Reading a nanobody's interface with a helix-turn-helix protein

The starting design is a 121-residue nanobody modelled against a sigma factor-like helix-turn-helix DNA-binding protein from Mycolicibacter, possibly just one domain of it. All three of its binding loops reach the target. Every structure here is a prediction, and every verdict on binding is inferred from those structures rather than measured.

Target sequence: MTTDDQARLRFDSASSALHRDLTPNRTTVAAALAQLSAEHRTLLHRAYYYGWSTEQIAVDLEIAEGSVKTQLHYALRTLQQTLRDMGPVP

Starting nanobody: QVQLQESGGGLEQPGGSLRLSCATSGVTSGINAIGWYRQAPGKQRELVATFLFLDLIGYADFVEGRFTISRDNAKNTVYLQMNGLRPEDTAVYYCHARKYDPGTREFYDYWGQGTQVTVSS

Computed backbone of the complex, before any changes:
């Protein structure tokens, strides 16, 4: 499970030469995502790569929707804190 | 209260190119996904390409390197460059943004009106 979920969260971050603004140049978001638990990465993958609702995620994972909302809250808070701890790219 | 406005659709021949634009306005804080979906007649809406969490990019497998998502933050615009167009790319293309509000613990999804892309067979 974790290896397959990690592979699915490794999106192609190489942009074309077109209109890539001055974004962080070290894939800081990718590094922060790698620090999450496999369960949190799965939730974020379903929510953002698949674009699923919390209800759809709950059906897929066979857990209550309230638990999905709680776990997503913590996954996103953890990601945000991890990004903050990395700070702006020097 | 995010507004999304697409432009750039049209009719093309196989192998042709189009560039779609999505102008964004309104309160954009909390948007963790912004990108493109498409819907062909009788099919479900499906992801094409999206920015995730500032700078990660996701593409659907069917894109196969033919499309490129980009953005110009000074213009608040997200682009989809579509090359190597095929008849199966015929669909309405929608700009989409997903906002997460930690106070309500809800997702809020915003959609543009759509722009038609037609690739002749």
């Amino acid at each position: 499970m974790t290896t397959d979920d990690q592979a699915r969260l490794r999106f192609d971050s190489a942009s074309s030469a077109l209109h890539r603004d001055l974004t962080p140049n070290r894939t800081t978001v990718a590094a922060a995502l790698a620090q999450l638990s496999a369960e949190h990465r799965t939730l974020l993958h379903r929510a953002y790569y698949y674009g699923w609702s919390t209800e759809q995620i709950a059906v897929d994972l066979e857990i209550a929707e309230g638990s999905v909302k709680t776990q997503l809250h913590y996954a996103l808070r953890t990601l945000q804190q991890t990004l903050r701890d990395m700070g702006p790219v020097p | 209260q995010v507004q999304l406005q697409e432009s750039g659709g049209g009719l093309e021949q196989p192998g042709g190119s189009l560039r779609l634009s999505c102008a964004t306005s309104g309160v954009t804080s909390g948007i963790n996904a912004i990108g493109w979906y498409r819907q062909a007649p009788g099919k479900q809406r499906e992801l094409v390409a999206t920015f995730l969490f500032l700078d990660l990019i996701g593409y659907a497998d069917f894109v196969e390197g033919r499309f490129t998502i980009s953005r110009d933050n000074a213009k608040n615009t997200v682009y989809l460059q579509m090359n190597g167009l095929r008849p199966e790319d015929t669909a309405v293309y929608y700009c989409h943004a997903r906002k997460y509000d930690p106070g309500t613990r809800e997702f809020y999804d915003y959609w543009g009106q759509g722009t038609q892309v037609t690739v002749s067979s």

Residues are numbered sequentially along each chain, not by an antibody scheme. From CDR1, N32 and A33 meet target Y48. From CDR2, L52 and F53 touch the same tyrosine, with F53 also reaching target V29, L76 and L79. In CDR3, R98 hydrogen-bonds to the target backbone, E106 forms a salt bridge with target K69, and Y100 and F107 lie against largely nonpolar surface. Each round makes replacements in the incumbent, the best nanobody so far, and is compared with it.

1. What happens with N32W and A33M, when both original residues touch target Y48 and N32 hydrogen-bonds to it? The result is a large predicted loss. The variant cannot be placed reliably on the target. Enlarging two neighbours at once may crowd the tyrosine.

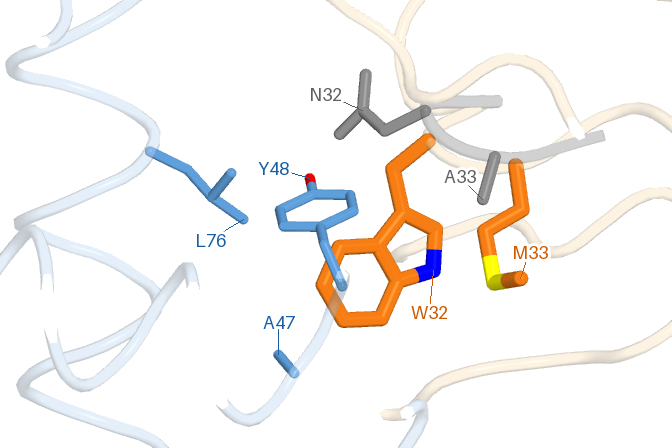
N32W and A33M near target A47, Y48 and L76, with old side chains gray, new ones orange and target residues blue. Here and below, any dashes link polar atoms that lie close in one sampled model; the discussion ignores those that don't recur across predictions.

2. How do T50V and Y100S fare, given that T50 only grazes target Y48 and Y100 rests on target L76? This is a much poorer predicted binder, with no dependable placement. Serine offers little to cover a leucine, so the missing ring is a plausible cause, though T50V may contribute.

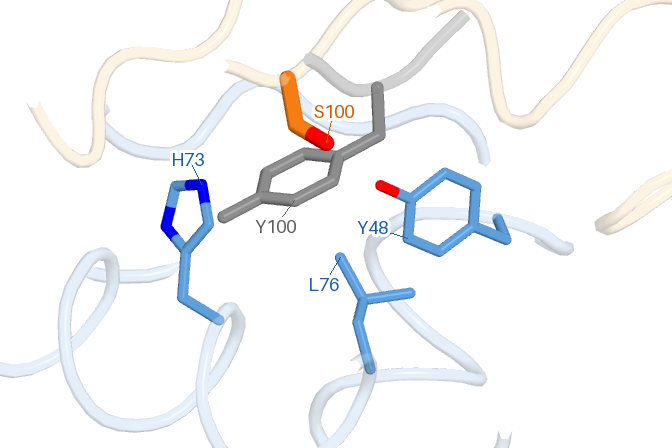
Y100S near target Y48, H73 and L76.

3. L52 touches target F11 and Y48, G103 has no consistent partner, and R105 lies against target H73. What follows from L52I, G103R and R105K? The trio ranks better and becomes the incumbent. The nanobody resettles: I52 meets target Y48 and Y49, K105 reaches target K69 as well as H73, and R103 finds no regular partner. Binder I57 leaves target S15. Isoleucine's branched shape may suit the adjacent tyrosines, but the credit cannot be divided.

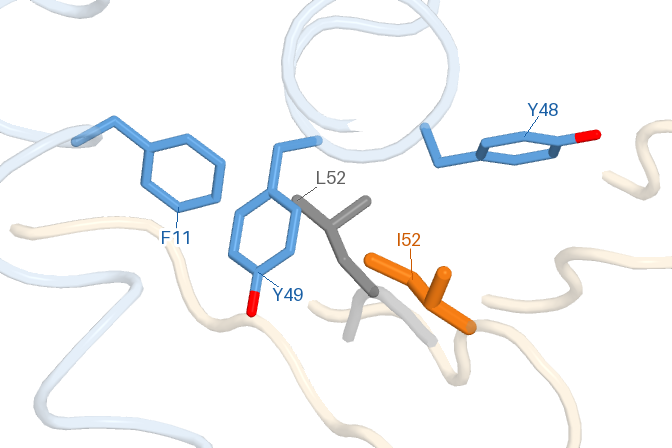
L52I with target F11, Y48 and Y49.

4. With I57 now lacking a regular partner and E106 paired with target K69, what do I57Y and E106R do? They are expected to reduce affinity sharply. Y57 reaches target L22 and T23, hydrogen-bonding to the latter's backbone, but R106 puts a positive charge beside the lysine. Binder F53 and D55 also lose target V29. Exchanging attraction for repulsion probably outweighs the added contacts.

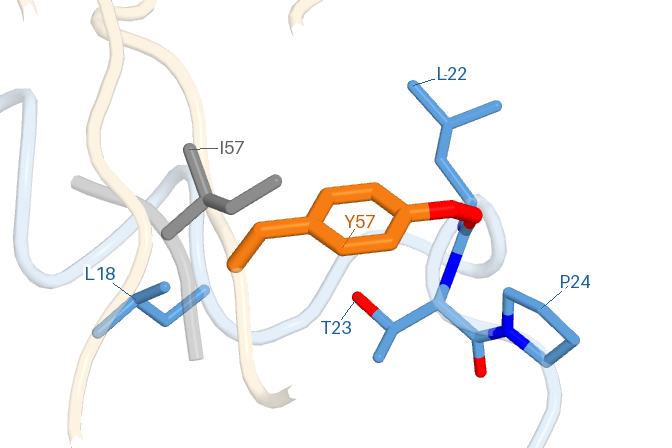
I57Y with target L18, L22, T23 and P24.

5. Y59 has no lasting contact in the incumbent, while F107 sits against target A47, Y48, T54 and L72. Where do Y59I and F107M leave the design? It comes out behind in the prediction. In an adjusted position, I59 makes a backbone hydrogen bond to target Y49, and M107 touches target S53, T54 and L72 but misses A47 and Y48. A flexible chain may fill this site less well than a flat ring.

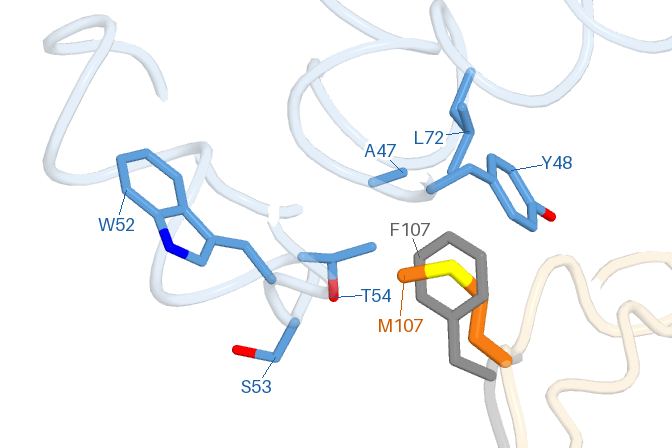
F107M with target A47, Y48, W52, S53, T54 and L72.

6. What about Y59M with R98G, where Y59 is unengaged and R98 touches target Y48 and G51 and hydrogen-bonds to the backbone of A47, G51 and W52? The pair ranks far worse, and no convincing complex emerges. Arginine can donate hydrogen bonds to several backbone carbonyls at once, so its removal is the likelier cause.

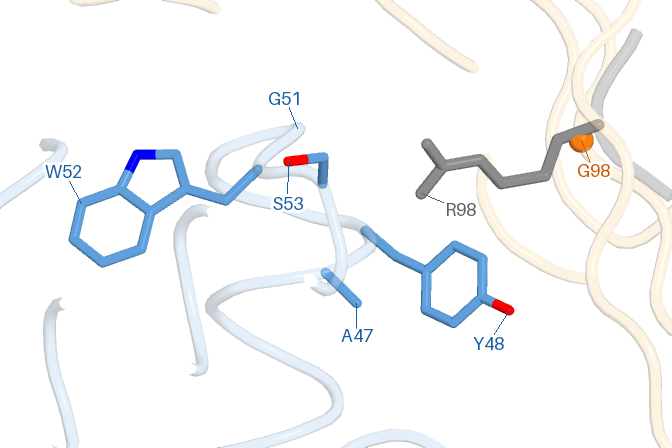
R98G near target A47, Y48, G51, W52 and S53.

7. Suppose I57V and Y59S replace two unengaged residues, while F107Y adds a hydroxyl to the ring against target A47, Y48, T54 and L72: what is the effect? It is a predicted loss. The nanobody docks differently, with V57 and S59 bonding backbone to backbone with target D12 and R10, respectively. Y107 touches target T54, K69 and L72 and bonds to the H73 backbone, but leaves A47 and Y48. The hydroxyl may fit the original site poorly, though so broad a rearrangement obscures the cause.

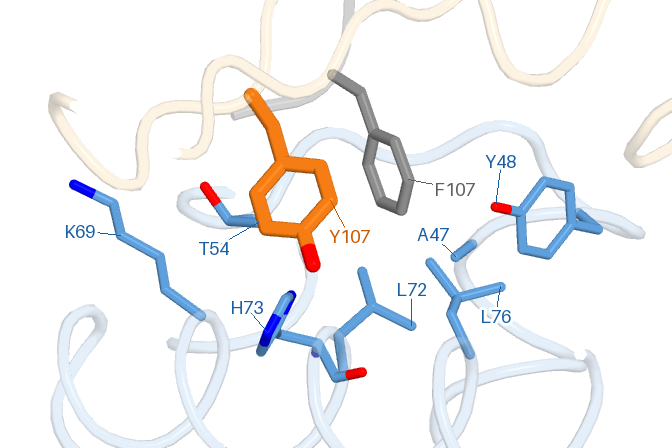
F107Y with target A47, Y48, T54, K69, L72, H73 and L76.

8. I52 touches target Y48 and Y49, Y100 covers target L76, and E106 pairs with target K69. How does the design respond to I52T, Y100E and E106R? It falls far behind in the prediction, without a credible binding position. Two largely nonpolar contacts become more polar and a matched charge is reversed, and any of these could be responsible.

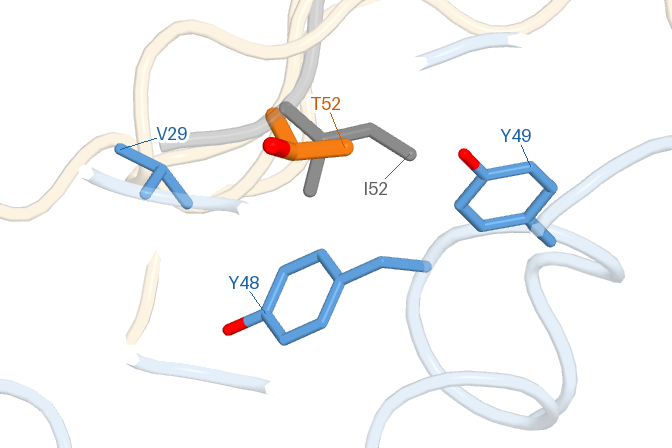
I52T, with the variant laid onto the earlier design's pose, near target V29, Y48 and Y49.

9. What if I52W enlarges the residue at target Y48 and Y49, while Y100S shrinks the one at target L76? A large predicted loss follows, and the placement is again uncertain. Tryptophan may be too bulky here. Y100S also appeared in round 2, which casts suspicion on it, although it is never tried alone.

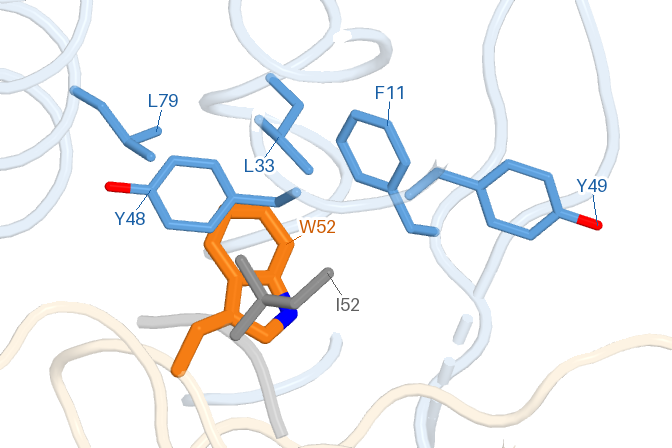
I52W near target F11, L33, Y48, Y49 and L79.

10. F53 nestles among target V29, L44, Y48, L76 and L79, G58 brushes target Y49, and Y59 has no regular partner. What comes of F53W, G58D and Y59W? The variant is a far poorer predicted binder. As the nanobody moves, W53 gains target L33 but loses L76, D58 still only brushes Y49, and W59 finds target H19. The larger ring may sit awkwardly in the hydrophobic patch, or the new charge may be unwelcome.

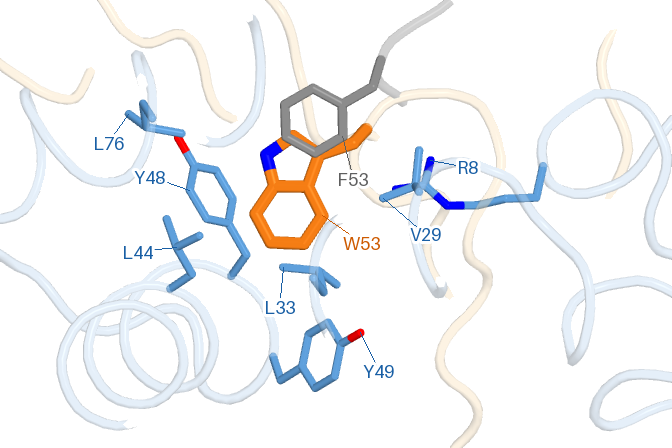
F53W with target R8, V29, L33, L44, Y48, Y49 and L76.

11. What changes with D55V and G58N, given that D55 touches target V29 and G58 hardly reaches target Y49? The pair is expected to enhance affinity and is carried forward. After some repositioning, V55 lies against target N25, R26 and V29, with a backbone hydrogen bond to R26. N58 rests on Y49 and bonds to its backbone. Binder S29 and L54 pick up target R10 and F11, respectively, although R98 loses target G51 and R103 nears the like charge of target R8. A nonpolar neighbour for V29 and a polar partner for the Y49 backbone could both help.

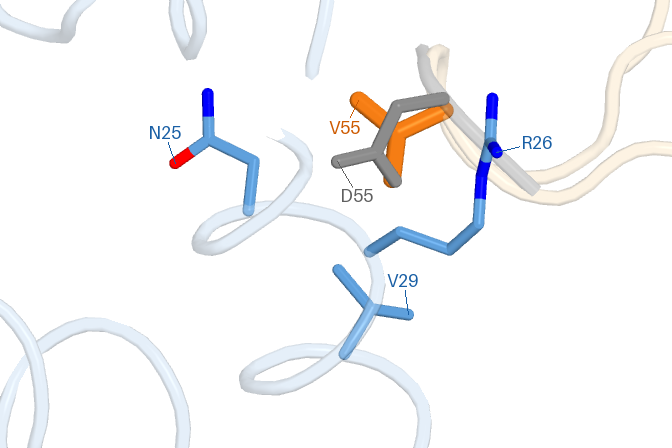
D55V, with the old binder laid onto the new pose, beside target N25, R26 and V29.

12. N32 now touches target L9, F11 and Y48, bonding to the last; I34 is unengaged; and F107 still meets target A47, Y48, T54 and L72. How do N32H, I34M and F107N compare? They rank much worse. H32 keeps the Y48 hydrogen bond and M34 remains unengaged, but N107 only skims target Y48 and L76. Losing the ring's nonpolar surface is the most evident explanation.

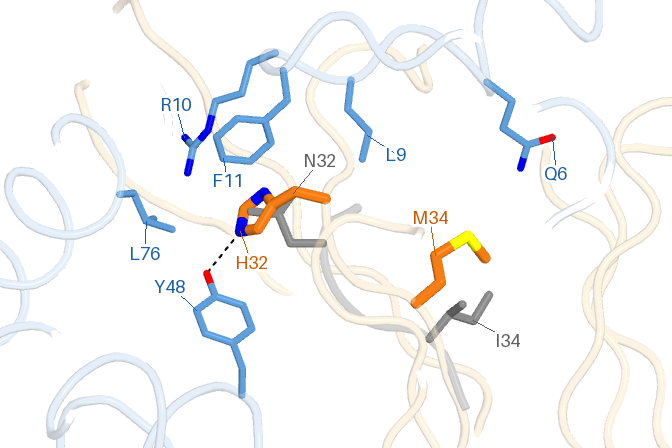
N32H and I34M near target Q6, L9, R10, F11, Y48 and L76.

13. I52 meets target Y48 and Y49, V55 meets target N25, R26 and V29, and N58 bonds to the Y49 backbone. What happens when I52L, V55D and N58G restore the starting residues? The design comes out far behind in the prediction. The nanobody moves, and although L52 keeps both tyrosines, D55 and G58 make only glancing contacts. Binder R98 regains target G51, evidently without compensating. This supports the value of the three incumbent residues as a group.

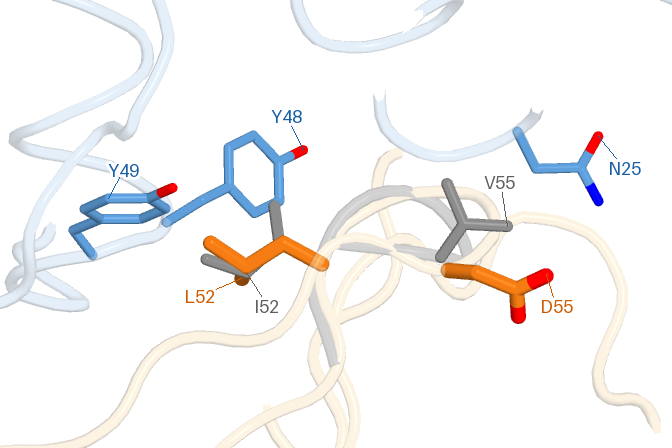
V55D and I52L, with the old binder laid onto the new pose, beside target N25, Y48 and Y49.

14. N32 bonds to target Y48 and touches L9 and F11, while A33 also touches Y48. What do N32H and A33V bring? They give a predicted gain and form the new incumbent. With the nanobody repositioned, H32 keeps the hydrogen bond and trades L9 and F11 for target L76, while V33 stays on Y48. Binder R98 recovers its bond to the target G51 backbone but stops resting on Y48, and binder Y100 loses a bond to target H73. Modest enlargement may improve the fit around the tyrosine. The result also suggests that histidine was not the main trouble in round 12.

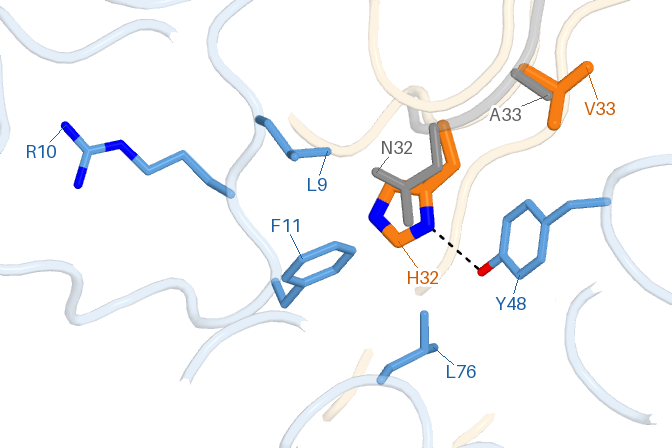
N32H and A33V with target L9, R10, F11, Y48 and L76.

15. How do N58L and Y100W perform, where N58 bonds to the target Y49 backbone and Y100 lies on target L76? The variant is a poorer predicted binder. In a displaced arrangement, W100 spreads over target L72, H73 and L76, while L58 touches Y49 without the hydrogen bond. The broader ring may not make up for that lost bond, or may itself disturb the fit.

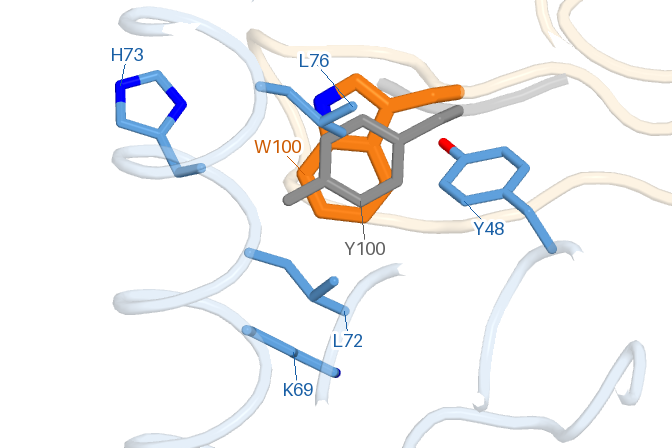
Y100W, with the old binder laid onto the new pose, beside target Y48, K69, L72, H73 and L76.

16. H32 bonds to target Y48 and touches L76, and V55 lies along target N25, R26 and V29. What is the effect of H32N and V55E? They are expected to reduce affinity. The nanobody slides, and N32 keeps Y48 but loses L76. E55 leaves N25 and R26, touching target T27 and V29 and bonding to the T28 backbone. As with aspartate, an acidic side chain may suit this spot less well than valine.

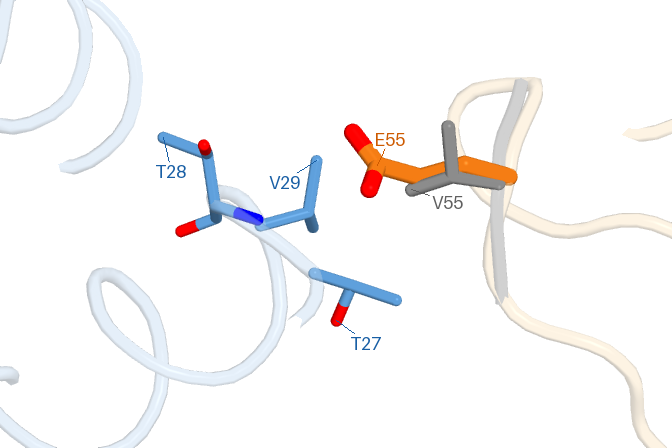
V55E, with the old binder laid onto the new pose, beside target T27, T28 and V29.

17. Both H32 and Y100 touch target L76, and H32 also bonds to target Y48. What results from H32F and Y100F? The predicted loss is large. The complex readjusts, with F32 against target F11, Y48 and L76, and F100 against target H73 and L76. Nonpolar contact is plentiful, but phenylalanine's side chain cannot hydrogen-bond to Y48, which may be the decisive difference.

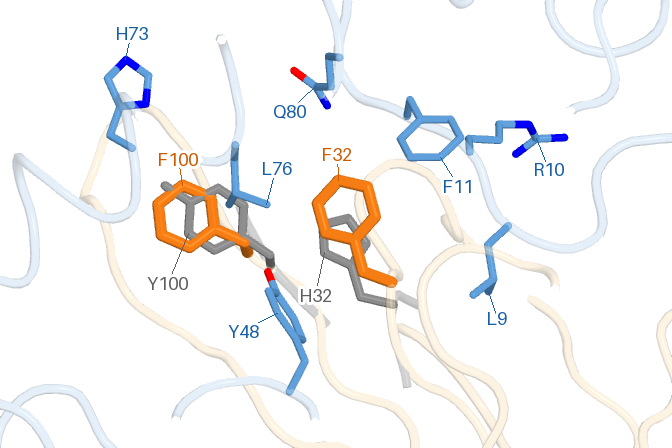
H32F and Y100F with target L9, R10, F11, Y48, H73, L76 and Q80.

18. What about T28N, at a position with no regular partner, together with H32W, replacing the histidine at target Y48 and L76? This pair ranks far worse. N28 stays unengaged, while in an altered position W32 touches target F11 and Y48 but loses both L76 and the hydrogen bond. That points toward the tryptophan, in keeping with round 1.

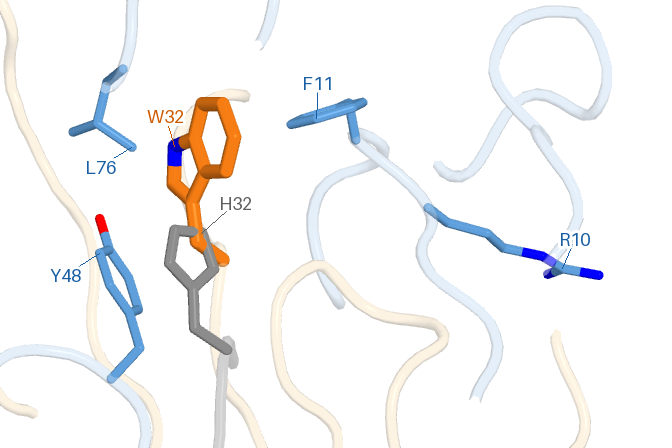
H32W with target R10, F11, Y48 and L76.

19. T28 has no consistent contact, and K105 lies against target K69 and H73. How do T28V and K105L fare? They come out about level in the prediction, so the incumbent stays. The nanobody moves, V28 grazes target S16, A17 and H19, and L105 keeps both of lysine's partners. Position 105 may contribute through its hydrocarbon portion more than its charge.

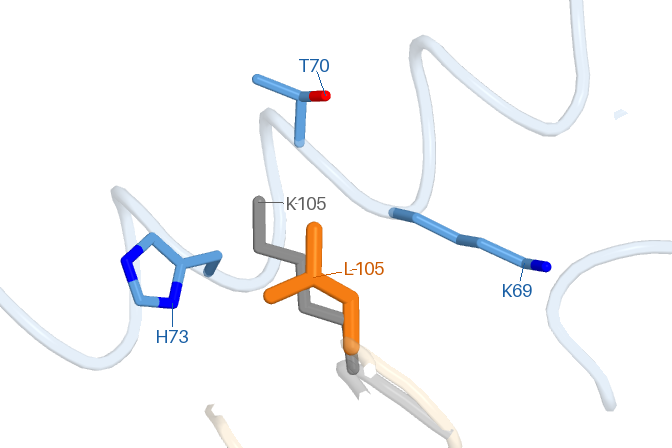
K105L with target K69, T70 and H73.

The best design is the one from round 14, which ranks far better than the start and has a confidently predicted interface. It carries N32H, A33V, L52I, D55V, G58N, G103R and R105K.

Final nanobody: QVQLQESGGGLEQPGGSLRLSCATSGVTSGIHVIGWYRQAPGKQRELVATFIFLVLINYADFVEGRFTISRDNAKNTVYLQMNGLRPEDTAVYYCHARKYDPRTKEFYDYWGQGTQVTVSS

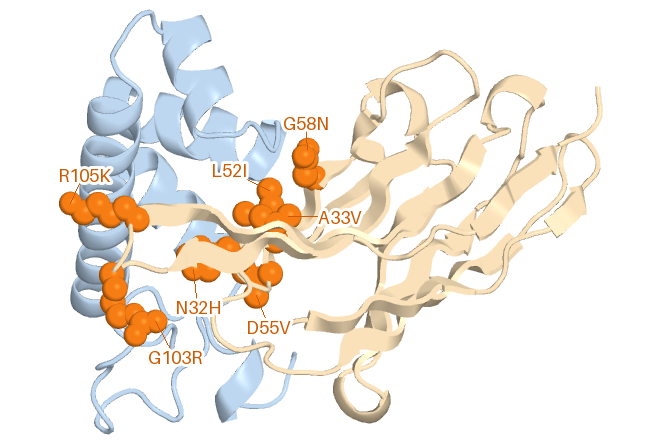
The final complex, with the target pale blue, the binder pale orange and side chains that differ from the start shown as orange spheres.

Because replacements always came in groups, the preferences at single positions are inferences. The predictions favor a binder built around target Y48, with a compact hydrogen-bonding residue such as histidine at 32 and modest branched side chains at 33 and 52. They favor phenylalanine at 53 for the patch including target V29, L76 and L79, and at 107 for target A47, Y48, T54 and L72, with tyrosine at 100 covering L76.

Around this core, the favored binder has valine at 55 against target N25, R26 and V29, asparagine at 58 and arginine at 98 to bond with the target backbone, and glutamate at 106 facing target K69. Position 105 appears more permissive. The predictions argue against phenylalanine or tryptophan at 32, tryptophan at 52 or 53, acidic residues at 55, a positive charge at 106, and stripping the large side chains from 98, 100 or 107.